The target is a Suppressor of fused-like domain-containing protein from Sphingomonadaceae.

Target sequence: MSELPTDFDVVVFPHHGERDIWTYATVGMAQPGDDAPIELHLFSPDRSDAIVEILYAVVHYHRTGTRLGLGDSVNFGRPWLSGATCDHGLISLPYLDGPELEIGTIGINTVHFYWLVPITAAEKAYKARHGLEALETRFEEGGLDYCNPARPSMV

Starting binder: MSDDDEDGWRKRLRKKYKDDEIPSAIRKAYLLRVASRILGGNYGEIDPEKLSDEEYEAIVEEVERALQ

Here is the predicted structure of the unmutated complex.
């Protein structure tokens, strides 16, 4: 808590149209002087403080522990939501936005916008053993349900 | 095997779940917080989903001028 940047926040905004999807996006995870400044986002059909808490915890770990980057996984030590199968997060490219969102530059601030994707402990272990590309192939073959942290493991 | 997989899972994800406003709103949310820091005012109160692309670019230009 006290080790988070002063201006850090998680912005939550409703999706629009006919879908009930909430976007959660960090602002202030990236700080001046970072070698690889990043911000995270995720999508959830649930409006839940538990999801905001996940982002606070991941950012706290990033700022005070090991710096996180593309392809890293994070063990939350608890499910994304009560009863969920996913209890890890994978830092991924923002495929829903495409390359234009991947990097944002405003003045001298350059930031990578990455997507935090719910994954299971088995998927994290599979990535560690076989590599990120192997895991991504499994996601492709099974049609990853990325808004559902209660989805079955794909490995 | 080659049919749906020729475009790759990244492209299919983009098509399946892309919403015209959700992806761009992430970058807009970031800009509004940066603008609040640098320019002051109520930028952080603006709903990023309601910020037009034209308004976004105008704020980017204002921030860049302030940083020079």
């Amino acid at each position: 808590m006290s080790e988070l940047p002063t201006d850090f926040d998680v912005v939550v905004f409703p999706h629009h149209g006919e879908r009930d999807i909430w976007t959660y996006a960090t602002v202030g995870m990236a700080q001046p002087g970072d070698d690889a400044p990043i911000e995270l986002h995720l999508f959830s059909p649930d409006r839940s403080d538990a999801i905001v808490e996940i982002l606070y915890a991941v950012v706290h770990y990033h700022r005070t522990g090991t710096r996180l980057g593309l392809g890293d996984s994070v063990n939350f030590g608890r499910p994304w939501l009560s009863g969920a199968t996913c209890d890890h997060g994978l830092i991924s490219l923002p495929y829903l936005d495409g390359p234009e969102l991947e990097i944002g530059t405003i003045g001298i601030n350059t930031v990578h916008f990455y997507w935090l994707v719910p994954i299971t402990a088995a998927e994290k272990a599979y990535k560690a053993r076989h590599g990120l590309e192997a895991l991504e192939t499994r996601f492709e073959e099974g049609g990853l349900d990325y808004c559902n942290p209660a989805r079955p493991s794909m490995v | 095997m080659s049919d749906d997989d020729e475009d790759g899972w990244r492209k299919r994800l983009r098509k399946k779940y892309k919403d015209d406003e959700i992806p761009s709103a992430i970058r807009k949310a970031y800009l509004l917080r940066v603008a609040s820091r640098i320019l002051g005012g109520n930028y952080g109160e603006i709903d990023p989903e309601k910020l037009s692309d034209e308004e976004y670019e105008a704020i980017v230009e204002e921030v860049e001028r302030a940083l020079q």

Every structure and binding effect described here is a computational prediction, not a measurement.

## Round 1: Y17->F and Y30->M

In this model, Y17->F with Y30->M appears to weaken binding. The variant cannot be placed reliably. In the starting binder, Y17 on helix 1 lies against target L96 and Y146, and Y30 on helix 2 against target V27, E39, I106 and F113. Losing either the first hydroxyl or the second ring could be responsible.

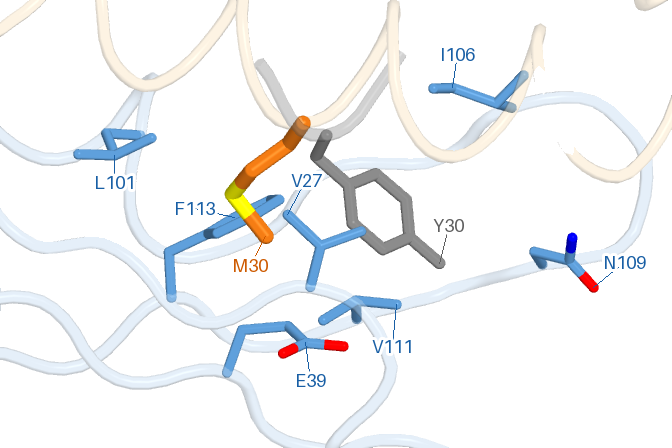
Y30->M overlaid on the earlier pose near target V27, E39, I106 and F113, with the old side chain gray, the new orange and target residues blue. Dashes in these pictures mark polar contacts in a single prediction; only those that persist from model to model count as bonds in the text.

## Round 2: G8->A, S24->W and R33->I

Following G8->A, S24->W and R33->I, the complex is predicted to be less stable. Originally, binder G8 only grazes target E140, binder S24 makes no consistent contact, and binder R33 rests on target V27. With no trustworthy new pose, the contacts cannot single out a cause.

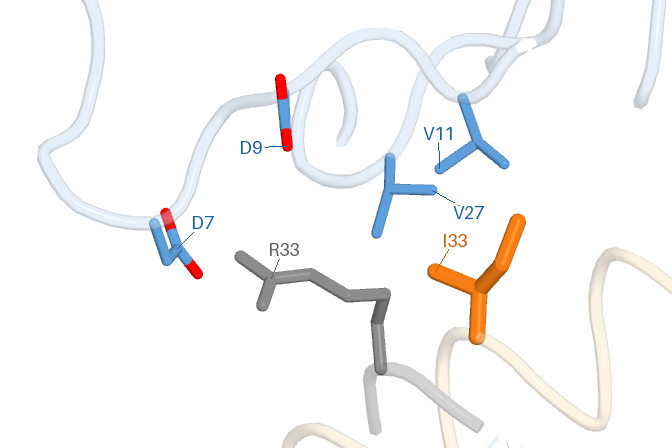
R33->I beside target D7, D9, V11 and V27.

## Round 3: L13->R and R27->D

The variant with L13->R and R27->D seems, by prediction, to bind less strongly than the starting design. Its placement is uncertain, but both changes look costly. One puts a charge where binder L13 meets target W115 and Y146. The other replaces an arginine that hydrogen-bonds to the backbone of target E100 and I103 with a short acid.

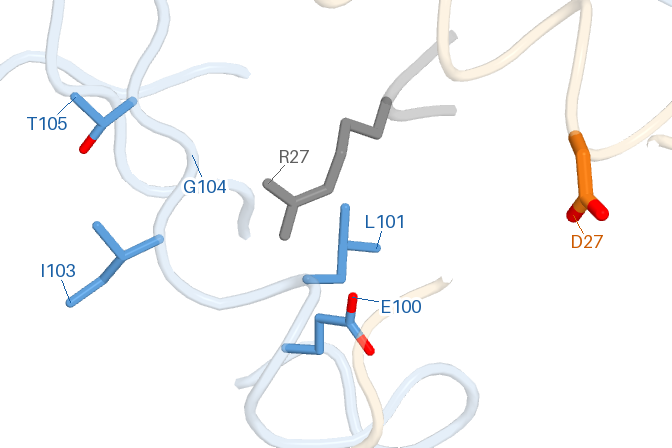
R27->D overlaid on the earlier pose near target E100, L101 and I103.

## Round 4: G8->R and P48->F

The model suggests that G8->R with P48->F leaves the binder worse at binding, and settles on no pose. Both are loop positions, with binder G8 near target E140 and binder P48 against target F13. Replacing glycine or proline might disturb a loop's shape.

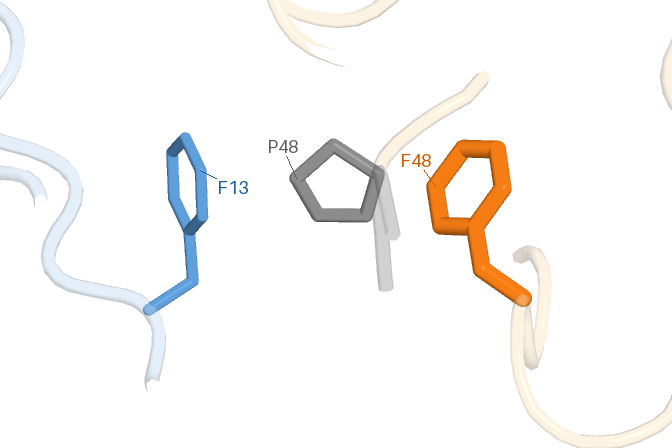
P48->F overlaid on the earlier pose beside target F13.

## Round 5: R27->F

After R27->F alone, the computed complex is less stable and has no dependable pose. Phenylalanine might still touch target L101, but its ring cannot donate arginine's hydrogen bonds to the target backbone. Neither can round 3's aspartate, so this position probably needs a long donor.

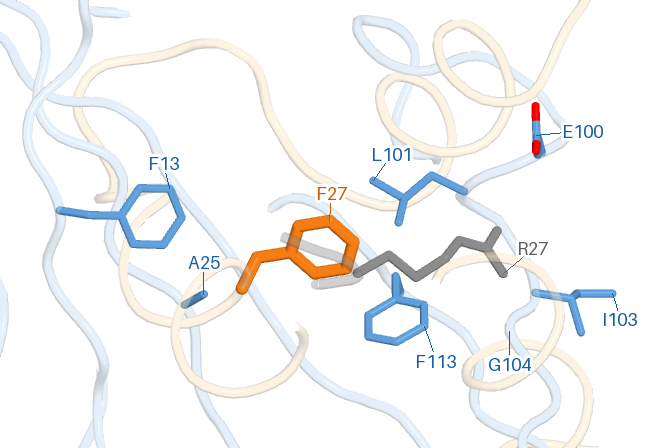
R27->F overlaid on the earlier pose near target E100, L101 and I103.

## Round 6: R10->I and I22->M

The variant with R10->I and I22->M is predicted to bind more strongly than the starting design, and becomes the best design so far. The binder repositions. Its residue 10 gives up target Y95 and a salt bridge with target E136 to lie against target W115. Its residue 22 moves from target H15 and F43 to F13, R19 and T23, perhaps helped by methionine's flexibility. Binder K16 and Y17 gain polar contacts with target D20. Neither change can be credited separately.

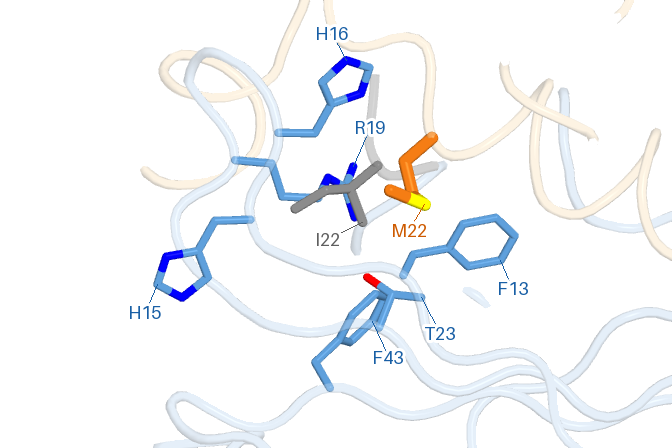
I22->M among target F13, H15, R19, T23 and F43.

## Round 7: M1->Q

In this model, M1->Q appears to weaken binding. The terminal methionine only brushes target E140, and glutamine finds no lasting partner. Binder K16 and Y17 lose their bonds to target D20, though the local contacts do not explain why.

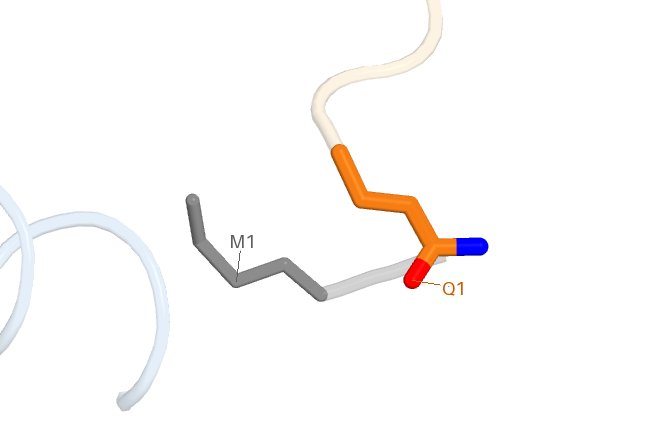
M1->Q, with the old binder overlaid on the new pose and no target residue close enough to draw.

## Round 8: P23->L

Following P23->L, the predicted complex is less stable. Binder P23, early in helix 2, sits against target D97, whereas leucine reaches target E100 and L101. The bonds to target D20 again disappear. Proline often suits a helix's first turn and may help position this one.

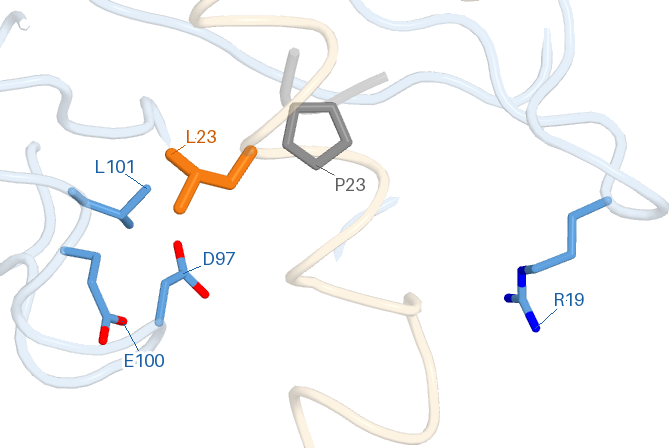
P23->L near target R19, D97, E100 and L101.

## Round 9: A29->V

It seems from the prediction that the A29->V variant binds far less strongly than the best design so far. Alanine just skims target F13 and V27, while valine presses on target V11 and F13. The binder shifts, and its Y17 leaves target E18 and R19. A branched side chain probably keeps helix 2 from seating against the target's sheet.

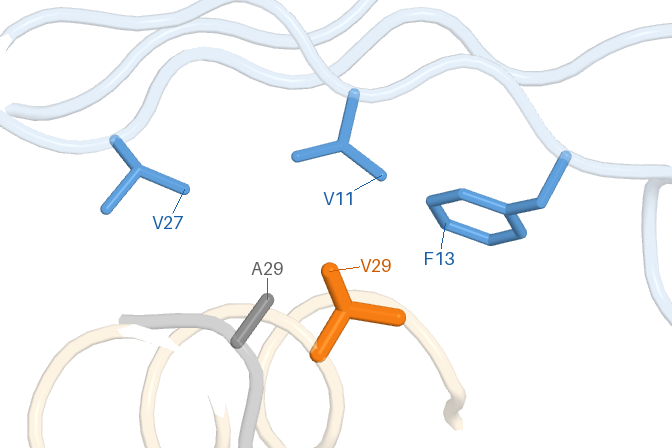
A29->V facing target V11, F13 and V27.

## Round 10: A25->L

The model suggests that A25->L improves binding, and the change is kept. Leucine retains alanine's contact with target F13 and extends to target H16, although binder I26 loses target T23. One helical turn from binder A29, there is apparently room for more hydrophobic surface.

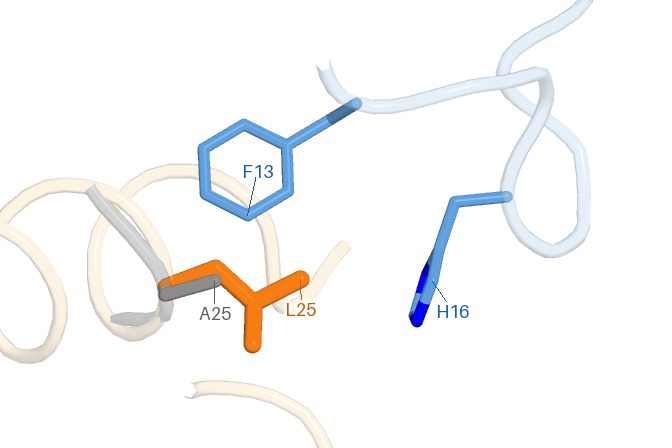
A25->L beside target F13 and H16.

## Round 11: M1->Q

After M1->Q on this newer background, the computed complex is about equally stable, and the change is not kept. Neither side chain engages the target consistently, which fits a loose terminus.

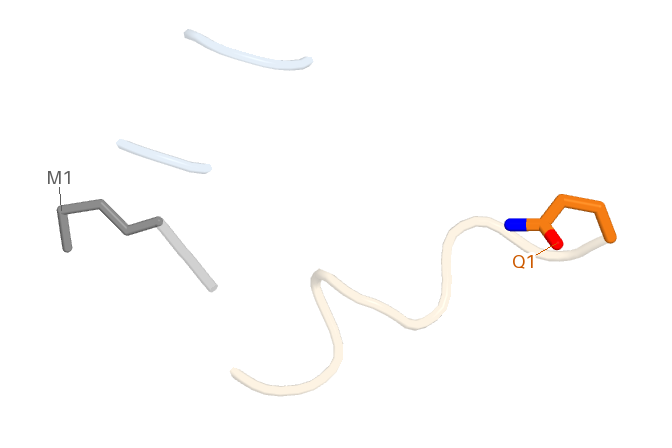
M1->Q, with the old binder overlaid on the new pose and no target residue within drawing range.

## Round 12: R33->K

The R33->K variant is predicted to bind about as strongly as the best design so far, so arginine stays. Lysine preserves the backbone hydrogen bond to target D7 and the contact with target V27, and also touches target G28. Arginine's guanidinium group seems dispensable here.

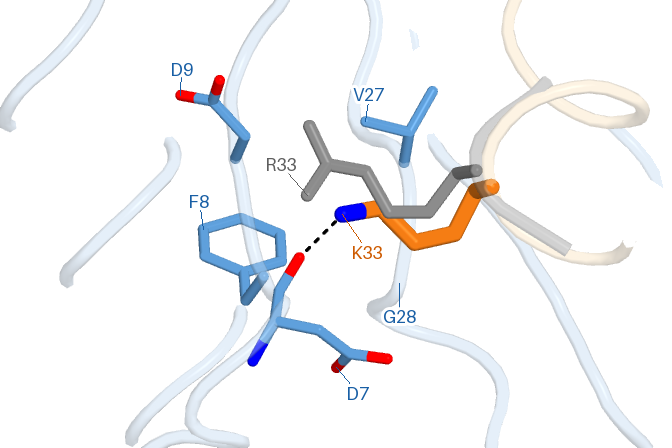
R33->K near target D7, V27 and G28.

## Round 13: M22->E and E64->N

In this model, M22->E with E64->N appears to weaken binding greatly. Binder residue 22 loses its hold on target F13, R19 and T23, and the binder moves. On helix 3, asparagine keeps the backbone hydrogen bond to target G107 but no longer rests against target I106. The cost of burying glutamate is a plausible cause, but the changes are not separated.

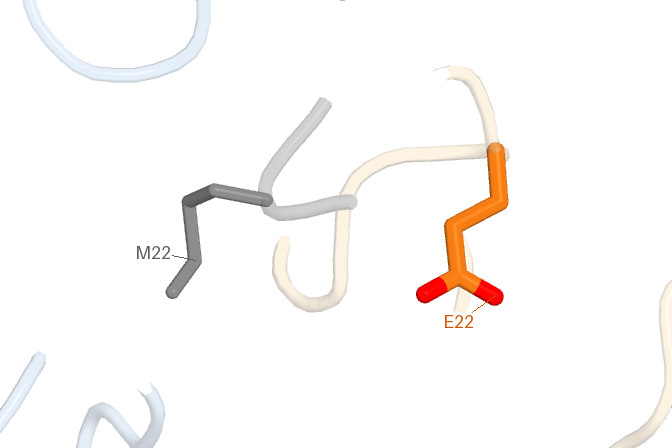
M22->E, with the old binder overlaid on the new pose and no target residue near enough to show.

## Round 14: R37->I

Following R37->I, the complex is predicted to be much less stable, with no convincing placement. Binder R37, on helix 2, forms a salt bridge with target D7 and leans on target P32. Isoleucine lacks both the charge and the reach, so this pairing is probably an anchor.

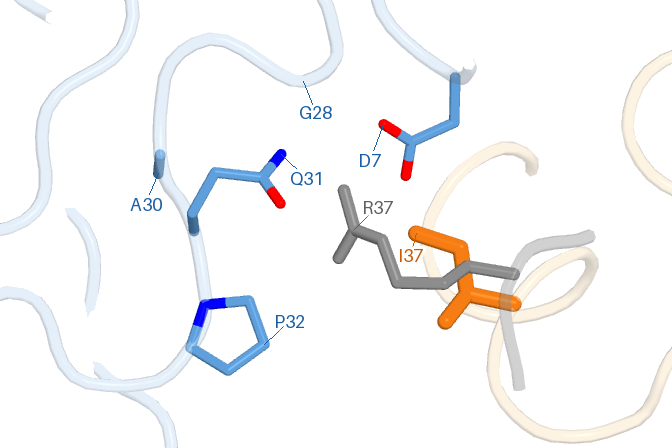
R37->I near target D7, A30 and P32.

## Round 15: D3->Y

The D3->Y variant seems, by prediction, to bind more strongly than the best design so far, and replaces it. Aspartate in the binder's N-terminal tail has no regular partner. Tyrosine settles against target L93, P94, Y95, G98 and P99 and hydrogen-bonds to target E102. A ring with a polar tip suits this patch and likely pins the tail, even though binder D5 now approaches the similarly charged target E140.

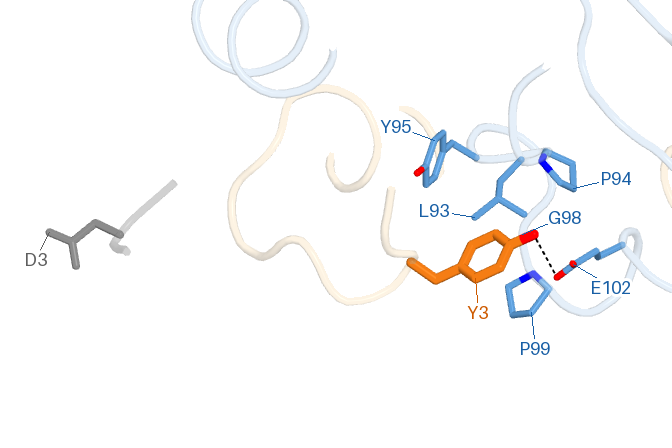
D3->Y, with the old binder overlaid on the new pose, beside target L93, P94, Y95, P99 and E102.

## Round 16: M1->Q, D7->T and I10->K

The model suggests that M1->Q, D7->T and I10->K together improve binding, and all are kept. Binder M1 already lies against target S92, L93, Y95 and E136 on this background. Glutamine hydrogen-bonds to target S92 and E136 and reaches target L70 and L132. Binder K10 adds a hydrogen bond to target Y95, which isoleucine only touched, and restores the salt bridge to target E136. Binder residue 7 stays out of the interface. Glutamine may be useful only once the tail is docked, but its contribution is not isolated.

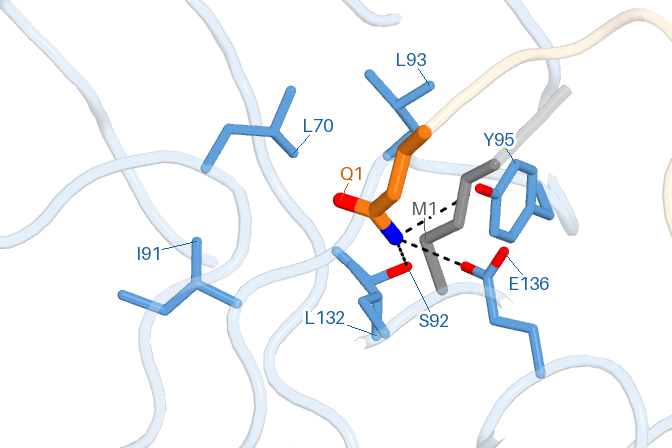
M1->Q among target L70, S92, L93, L132 and E136.

## Round 17: Y3->K, E21->L and I26->P

After Y3->K, E21->L and I26->P, the computed complex is far less stable. Binder K3 loses tyrosine's whole patch, and binder Q1 lets go of target S92 and L93. Binder L21 trades a hydrogen bond to target H16 for contact with target I21 and F43. Binder P26 keeps target A25 and H41 but loses L101 and F113, and may distort helix 2. Any of these could contribute to the loss and the altered pose.

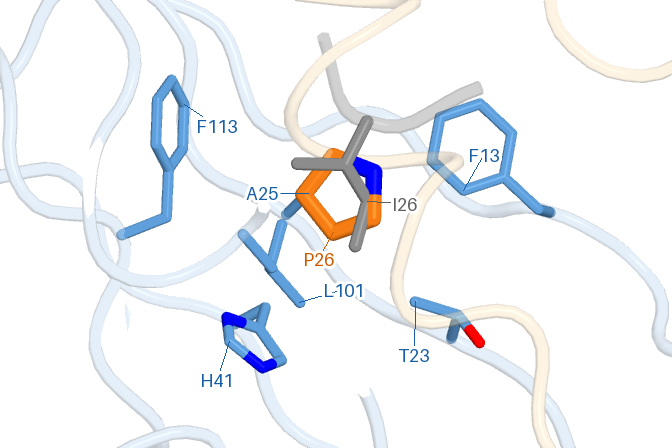
I26->P near target A25, H41, L101 and F113.

## Round 18: R33->N

The R33->N variant is predicted to bind about as strongly as the best design so far, and is not kept. Asparagine still touches target V27 and hydrogen-bonds to the backbone of target D7, now also G28. As with lysine, a hydrogen-bond donor seems sufficient, even without a charge.

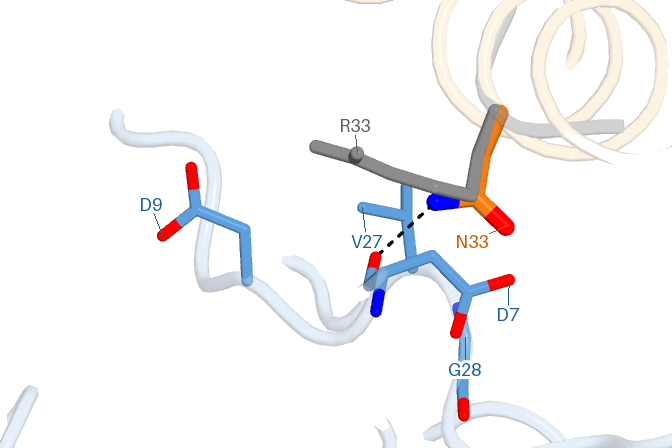
R33->N near target D7, V27 and G28.

## What the target wants

The best design overall comes from round 16 and is predicted to bind far more strongly than the start. It carries M1->Q, D3->Y, D7->T, R10->K, I22->M and A25->L.

Final binder: QSYDDETGWKKRLRKKYKDDEMPSLIRKAYLLRVASRILGGNYGEIDPEKLSDEEYEAIVEEVERALQ

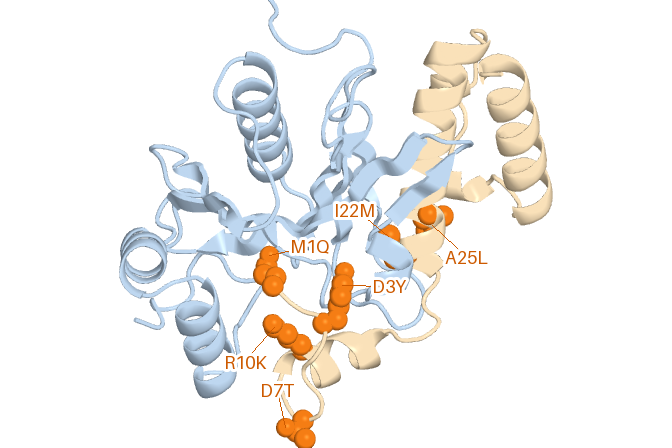
The final complex, with the target pale blue, the binder pale orange and side chains differing from the start as orange spheres.

The predictions favor a hydrophobic face on helix 2, with binder M22, L25, I26 and Y30 covering target F13, H16, L101, I106 and F113, a small residue at binder position 29 and proline at 23. They favor arginines at binder positions 27 and 37, for the target backbone around E100 and for target D7, while position 33 accepts several donors.

Binder L13 and Y17 hold helix 1 against the region of target L96. The tail benefits from tyrosine at binder position 3, and the best design adds Q1 and K10 as polar partners for target E136.

The predictions argue against extra bulk at binder position 29 and against hydrophobic replacements for either anchoring arginine. Less certainly, since these came with other changes, they disfavor charges at binder positions 13 and 22 and proline at 26.